Interviewer: How does a small helical protein grip a surface that mixes exposed hydrocarbon with long, charged side chains? Here that surface belongs to an actinomycete TetR-type transcriptional regulator with a C-terminal domain of the Proteobacteria type.

The target: MRSAAAAVSSSAAAASVTLFYGRFLQLMTWDPQVRICRLNIAEAERLPGSSTAYFDAVFATTYARLAGYLTEHFDTARADTLAQDLLGRTVLPRLIRTLLTADAVDLAAIREVVSAALPS

The starting 89-residue minibinder: MLERKLERLEREIDEAFDEIKQLVDAAEESDDPAARLAEATAATLSLIRLFDEKDEVQEEYFEEEAEFGDGDGGSPEVVAEEVERFLRR

Structure prediction before any mutation:
């Protein structure tokens, strides 16, 4: 039972993590959201509460979702660290590039990074 | 019932996208964007929560297909198609 459930969970969980990243990356690279992010950055000195609330709410929520999902599906004691590693290696560089340019998201590259980083 | 719930969630997601567009336009035009930025943050969180709810409903839908027969409703190909459709938005 546990072996069969783990095998199904592992395959489906990798695909679900990739879907999560794709949705988050699409949201963060979608022009209106990029403009909101830029405004919060530009106003950070004048409106520090607003800018902090934005980044905490968006990134903290995403981190918590990912860590919870990793805990449920991969049963890893390192879920928090893995969530930070995945976001830092995949989302943050692409977000920074999008804030400064208009480059398109490469989902295939994200899938490769996620698959390589997930426990097996 | 799950199909109708998914349709409602997709409409709410579309509405949230439209609301965010309106809020950012307003924030860029405002001399005092603080309120619009707070509203945009709340709308973004609401959208993220709608994605979570949609994922839960979709997972339940795939579980029903698996129980009903030997279908591959939760297969990697189905999930990949969902991601590609979402990214085209």
């Amino acid at each position: 039972m546990r072996s069969a459930a783990a095998a199904v969970s592992s395959s489906a969980a990798a695909a679900s993590v990739t879907l999560f990243y794709g949705r988050f990356l699409q949201l963060m690279t979608w022009d209106p959201q990029v403009r909101i992010c830029r405004l919060n950055i530009a106003e950070a000195e004048r409106l520090p509460g607003s800018s902090t609330a934005y980044f905490d709410a968006v990134f903290a929520t995403t981190y918590a979702r990912l860590a919870g999902y990793l805990t449920e599906h991969f049963d890893t004691a390192r879920a928090d660290t893995l969530a930070q590693d995945l976001l830092g290696r995949t989302v943050l560089p692409r977000l920074i590039r999008t804030l400064l340019t208009a480059d398109a998201v490469d989902l295939a590259a994200i899938r490769e990074v996620v698959s390589a980083a997930l426990p097996s | 019932m799950l199909e109708r719930k998914l349709e409602r969630l997709e409409r709410e997601i579309d509405e949230a996208f439209d609301e965010i567009k309106q809020l950012v336009d307003a924030a860029e035009e405002s001399d005092d964007p603080a309120a619009r930025l707070a509203e945009a943050t709340a709308a973004t969180l609401s959208l993220i929560r709608l994605f979570d709810e949609k994922d839960e409903v979709q997972e339940e839908y795939f579980e029903e297909e698996a129980e009903f027969g030997d279908g591959d409703g939760g297969s990697p190909e189905v999930v990949a198609e969902e991601v590609e459709r979402f990214l085209r938005r």

Designer: Nonpolar patches generally need covering, while charges need partners or water. The binder starts with helix 1 at the target's W30 and R35, helix 2 running from E43 to R23, and helix 3 near L19 and L107. All structures and binding outcomes here are computer predictions, with nothing measured.

Interviewer: The first design substitutes P33R and P76E in the binder. How does it compare?

Designer: Predicted binding is stronger, making this the current lead. Proline merely rested against the target's E43; arginine forms a salt bridge with it and reaches L39. In helix 3, previously unengaged position 76 now pairs with the target's R111. Charge matching plausibly helps, though either substitution could be responsible.

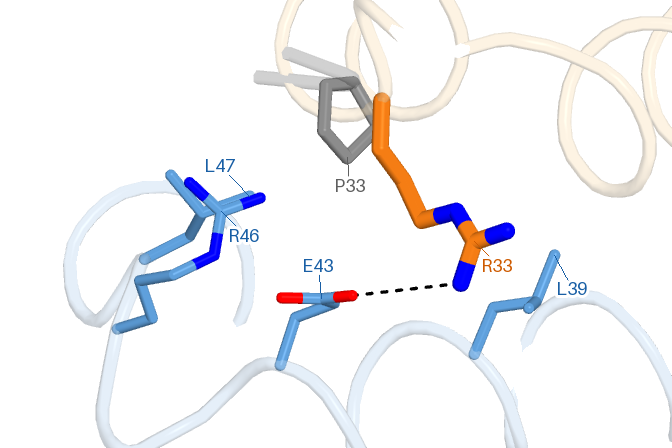
P33R near target L39, E43, R46 and L47, with the old side chain gray, the new one orange and target residues blue. Dashes in these pictures mark polar contacts in a single prediction; some don't hold up in repeat predictions, and the text doesn't count them.

Interviewer: What about E56K with R89Y?

Designer: The pair is predicted to be neutral, so the lead stands. The terminal tyrosine lies against the target's W30, which arginine only grazed, while position 56 loses a marginal contact with target R65. Binder F62 and L87 also give up some packing, perhaps offsetting the aromatic contact.

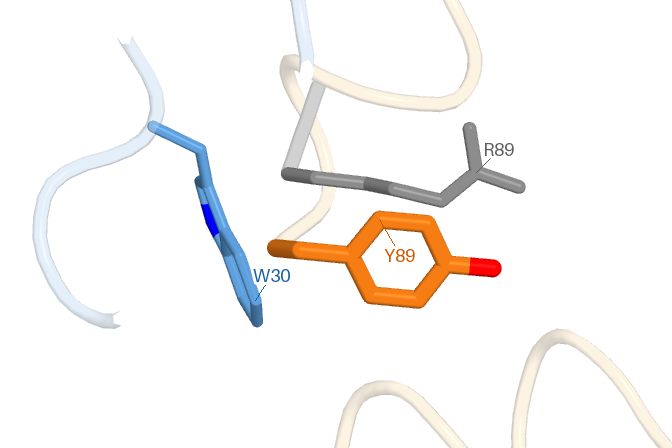
R89Y beside target W30.

Interviewer: And K21R with F51S?

Designer: The calculation disfavors them. In helix 1, arginine keeps the target's W30 and adds P32. In helix 2, serine gives up phenylalanine's packing against target R23, leaving a backbone hydrogen bond. An arginine's hydrocarbon stem is a useful packing surface, so uncovering it may be the cost.

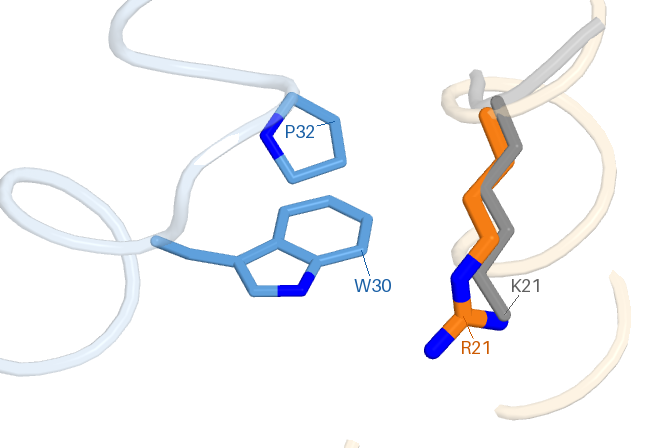
K21R beside target W30 and P32.

Interviewer: Take E28D, E59P, V83E and F86N together.

Designer: That is a predicted loss, and the binder shifts position. Aspartate retains the bridge to the target's R35 but misses L39, and proline loses a hydrogen bond to H73. In helix 3, both polar replacements disengage: V83 had touched target Q26 and L107, and F86 had covered Q26, L27 and W30. Lost nonpolar packing is a likely contributor.

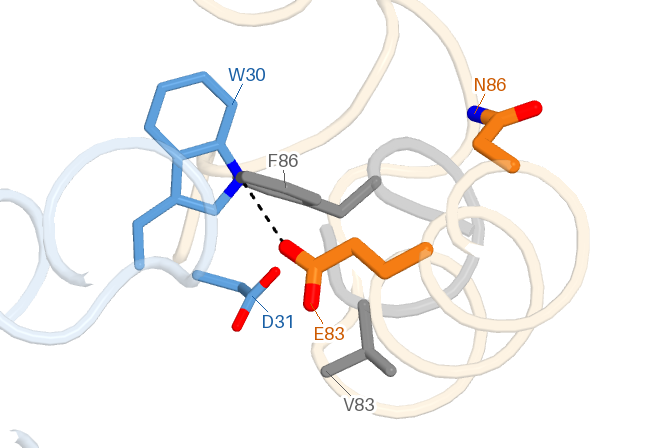
F86N and V83E near target W30 and D31, with the old binder laid onto the new pose.

Interviewer: What happens with V24L, T44M, D55Q and V83W?

Designer: The combination is predicted to be beneficial and becomes the current lead. Where threonine scarcely made contact, the longer, flexible M44 packs against the target's L27, Q33, Y54 and V58. W83 spreads across target G22, R111 and V114. Q55 exchanges a salt bridge with target R23 for packing on L19 and F20 and hydrogen bonds to Y69 and the S16 backbone. L24 keeps valine's partners. Fuller surface coverage probably helps, but no substitution is isolated.

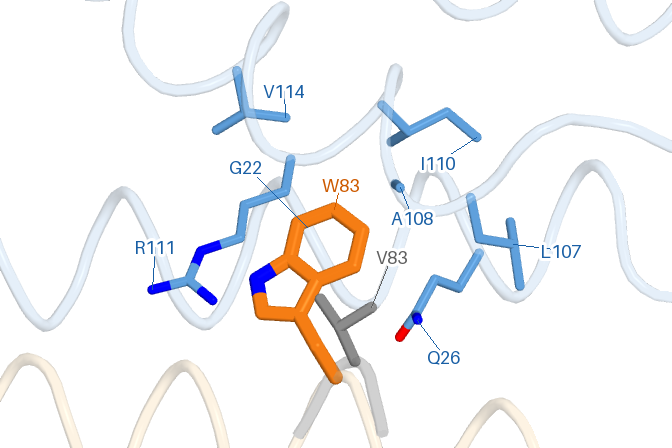
V83W among target G22, Q26, L107, A108, I110, R111 and V114.

Interviewer: How do F51L and V79I fare?

Designer: Predicted binding is essentially unchanged, and neither is kept. Leucine preserves the packing on the target's R23, suggesting that an aromatic ring is optional there. Isoleucine extends valine's contact with target L19 to A15 and T18, without evident reward.

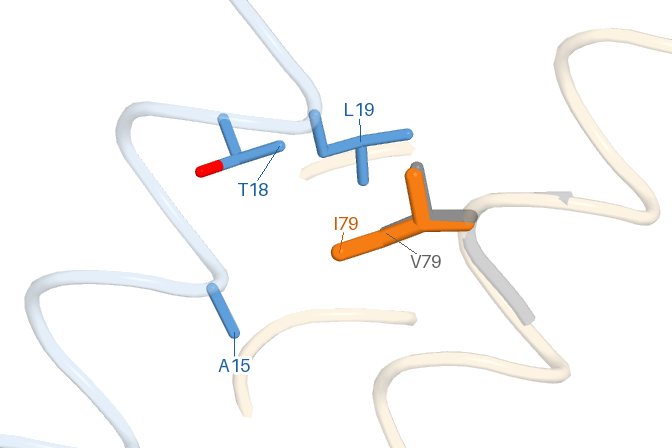
V79I beside target A15, T18 and L19.

Interviewer: Consider L47Y, F62M, E82P and F86P.

Designer: They bring a large predicted loss. Tyrosine reaches the target's W30, but methionine abandons the patch of A12, A15, S16 and L19 that F62 covered. P82 cannot keep the salt bridge to target R23, and P86 leaves Q26, L27 and W30 for L107. Prolines also lack the amide hydrogen that helices rely on, so they may distort helix 3.

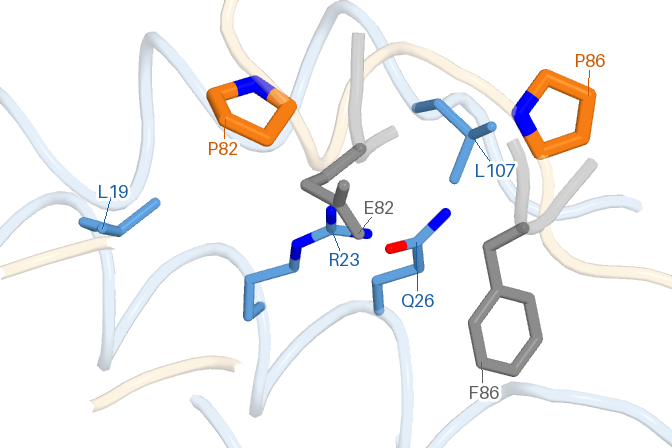
F86P and E82P with target L19, R23, Q26 and L107, the old binder laid onto the new pose.

Interviewer: What comes of F17W and E82D?

Designer: Predicted binding is weaker. Position 17 still meets the target's W30, and aspartate keeps glutamate's contacts with L19 and R23, so these contacts leave the result unexplained. Elsewhere, binder K21 leaves target W30 and W83 loses its backbone hydrogen bond to Q26, which may matter.

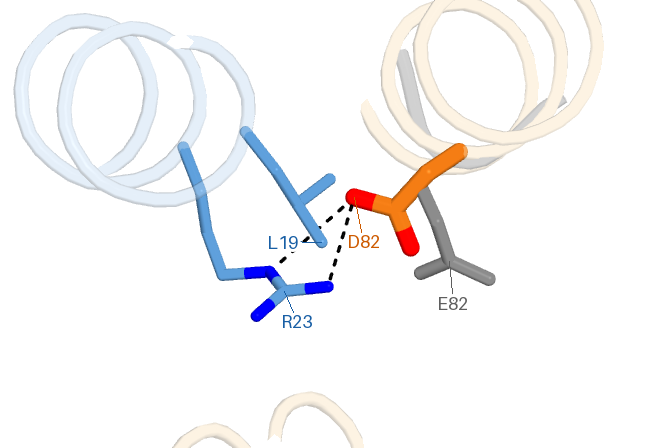
E82D beside target L19 and R23.

Interviewer: And M44T with E67P?

Designer: This pair is predicted to be deleterious. Threonine hydrogen-bonds to the target's Q33 and touches V58, but no longer reaches L27 or Y54 as methionine did. That suggests an underfilled site. Position 67 has no stable target contact either way, although proline could disturb helix 2.

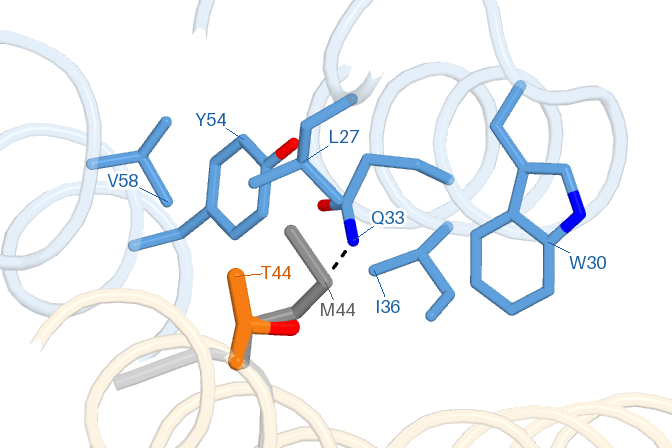
M44T among target L27, W30, Q33, I36, Y54 and V58.

Interviewer: How about L24V and I48Q?

Designer: The calculation has no real preference, so the lead stays. Valine meets the same target residues as leucine. Glutamine trades isoleucine's packing on the target's L27, V58 and T62 for hydrogen bonds to T62 and the A57 backbone. A polar group seems acceptable here when it finds partners.

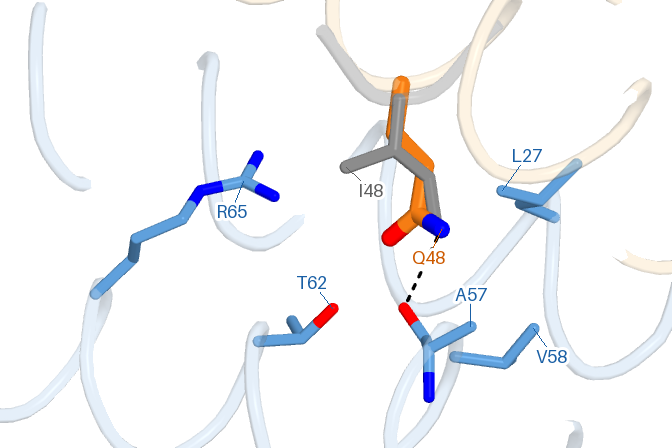
I48Q among target L27, A57, V58, T62 and R65.

Interviewer: Suppose L24V comes with F17L instead.

Designer: That is predicted to be neutral and is not adopted. L17 takes over phenylalanine's contact with the target's W30, and V24 still covers P32, R35 and I36. These helix 1 positions apparently manage with smaller hydrophobic side chains.

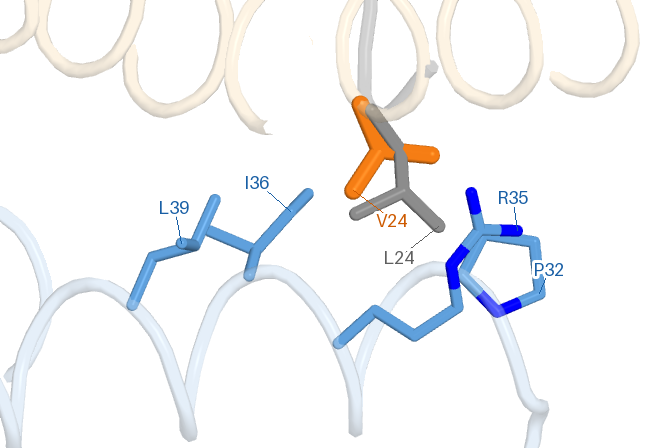
L24V beside target P32, R35, I36 and L39.

Interviewer: What about F17E, M44V, I48M and L87Y?

Designer: The set is disfavored by the calculation. E17 stays against the target's W30, M48 keeps L27 and V58 but loses T62, and Y87 adds a hydrogen bond to the L107 backbone. V44 only brushes the site methionine filled. As with threonine, a short, branched residue there accompanies weaker predicted binding, though other changes could contribute.

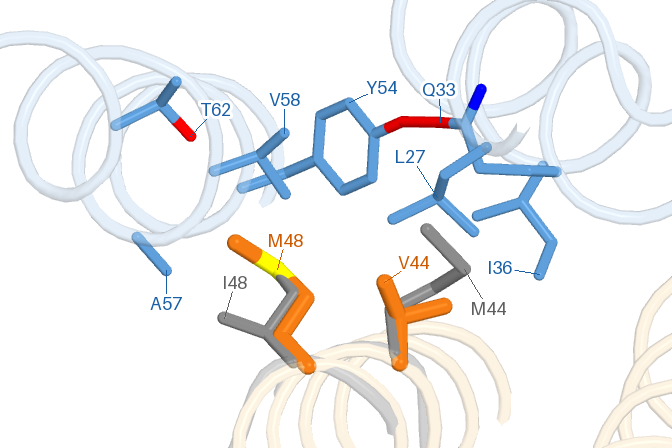
I48M and M44V among target L27, Q33, I36, Y54, A57, V58 and T62.

Interviewer: Where do R33M and E59K leave things?

Designer: There is no clear predicted gain or loss, and the lead holds. Methionine gives up the salt bridge to the target's E43 but packs against it and L39. Lysine swaps glutamate's hydrogen bonds to target S16 and Y69 for packing on A12 and A13. Those polar links appear replaceable, at least together.

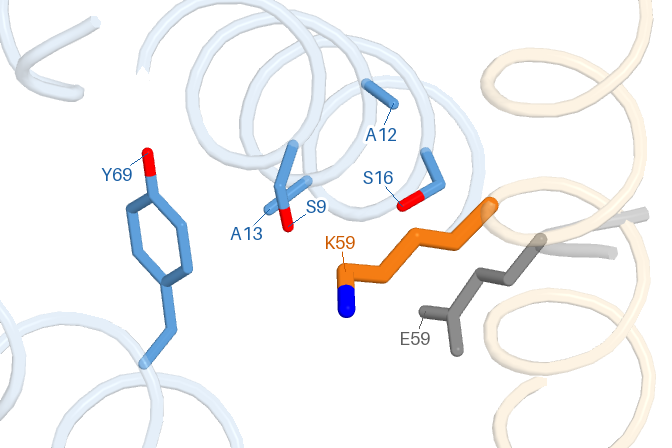
E59K near target S9, A12, A13, S16 and Y69.

Interviewer: Take F17K, L24V, F51L and A66P.

Designer: Predicted binding stays about level, so none carries forward. Lysine still lies against the target's W30, presumably using its hydrocarbon stem, while V24 and L51 retain their predecessors' partners. Proline removes only a faint contact with target S11, and seems tolerated at this peripheral spot.

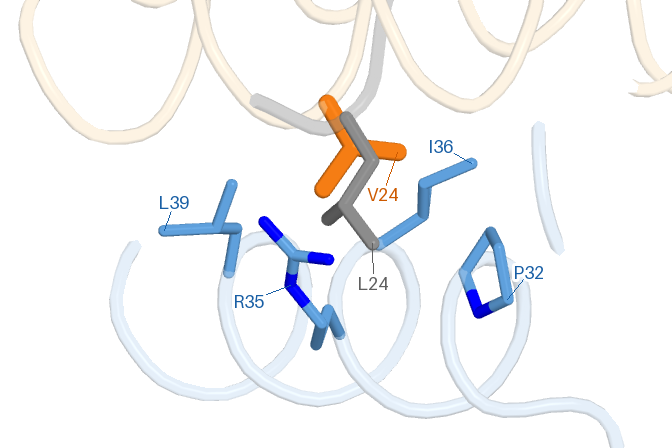
L24V with target P32, R35, I36 and L39.

Interviewer: What is the effect of E28K, L37I, F51W and E82K?

Designer: Predicted binding is much weaker. The charge reversals remove salt bridges to the target's R35 and R23: K28 now sits near the positive R35, and K82 disengages. I37 keeps target L39 but loses N40, while W51 adds L27 to its R23 contact. Mismatched charge is a plausible cause, though shape changes too.

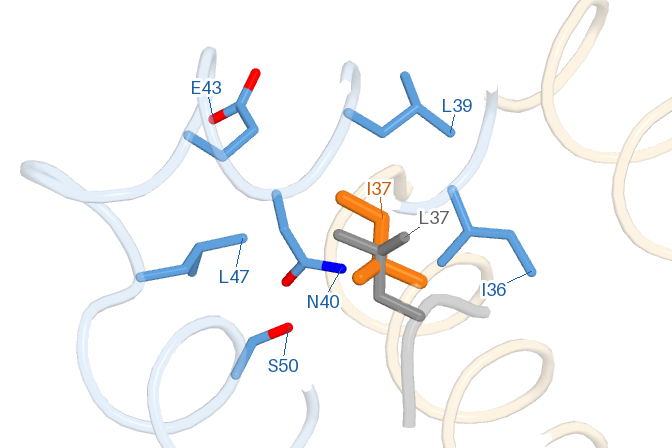
L37I near target I36, L39, N40, E43, L47 and S50.

Interviewer: And F86E with R89E?

Designer: The result is a predicted loss. E86 gains a salt bridge to the target's R23 and a hydrogen bond to Q26, but surrenders phenylalanine's packing on L27 and W30. Position 89 remains marginal. The new polar bonds seemingly cannot replace the ring's coverage.

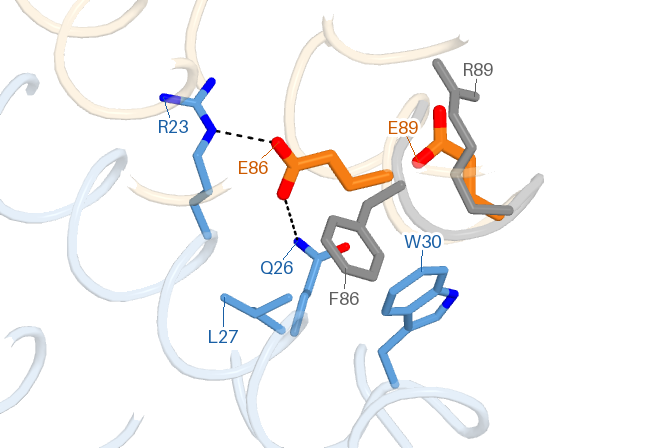
F86E and R89E near target R23, Q26, L27 and W30.

Interviewer: How does the calculation treat Q58L and L87D?

Designer: It favors them, and this design becomes the current lead. L58 keeps the contact with the target's L19 while dropping glutamine's hydrogen bond to R23, and D87 touches L107 as leucine did. Binder W83 gains a hydrogen bond to the L19 backbone, and M44 reaches target I36. Leucine may suit its nonpolar neighbor better, but the contacts offer no clear explanation.

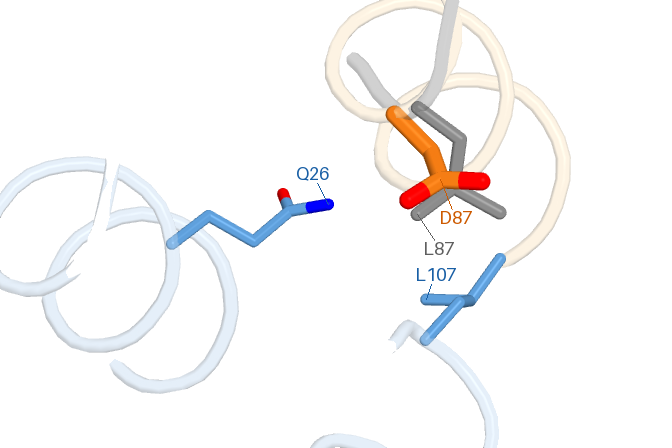
L87D beside target Q26 and L107.

Interviewer: What about A40L and E63W?

Designer: They are predicted to be neutral and are left behind. Leucine meets the target's I36, as alanine already did. Tryptophan packs on target V8 and S9, where glutamate only skimmed V8 and A12. Extra bulk at this edge seems to add little.

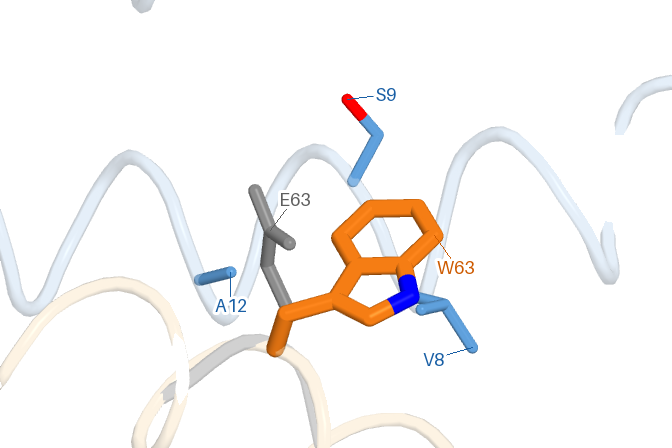
E63W near target V8, S9 and A12.

Interviewer: And A34Q with F51N?

Designer: That pair is predicted to be deleterious. Glutamine maintains alanine's contact with the target's L47, but asparagine hardly reaches R23, which phenylalanine packed against. This echoes the serine design and, with leucine tolerated, suggests that position 51 needs nonpolar coverage.

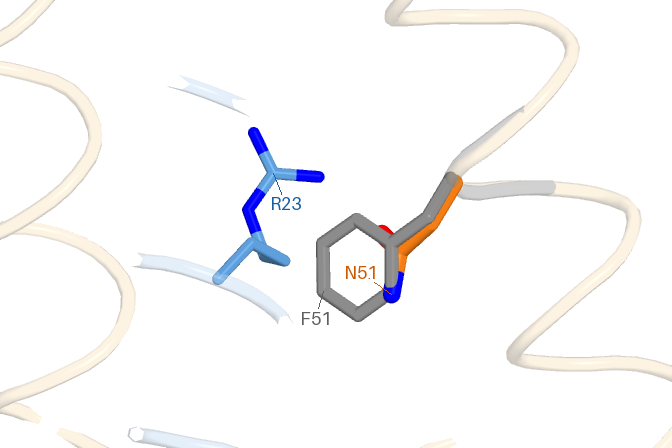
F51N beside target R23.

Interviewer: Which design comes out best overall?

Designer: The one carrying V24L, P33R, T44M, D55Q, Q58L, P76E, V83W and L87D. Its predicted binding is far stronger than the start's, and its modelled interface is confident.

Its sequence: MLERKLERLEREIDEAFDEIKQLLDAAEESDDRAARLAEATAAMLSLIRLFDEKQEVLEEYFEEEAEFGDGDGGSEEVVAEEWERFDRR

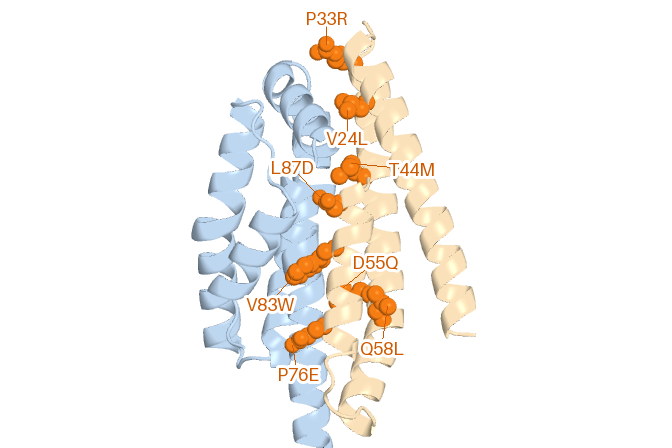
The whole final complex, with the target pale blue, the binder pale orange and side chains that differ from the start as orange spheres.

Interviewer: So what does this target want from a binder?

Designer: The predictions favor broad packing supported by matched charges, though substitutions came in groups and individual roles are inferred. In helix 2, they favor a long, flexible M44 against the target's L27, I36, Y54 and V58, phenylalanine or leucine at 51 against R23, and F62 across the patch from A12 to L19. In helix 3, they favor W83 between target G22 and V114, and F86 over L27 and W30. The best design also sets binder Q55 and L58 against target L19, and acidic D25, E28, D52 and E84 against target R35, R65 and R111.

Binder positions 17, 24, 33 and 48 allow some variety, and added bulk at the edges earns little. The designs disfavored by the calculation suggest what to avoid: short side chains at 44, small polar ones at 51, loss of the ring at 86, prolines within helix 3, and lysines facing the target's R23 and R35.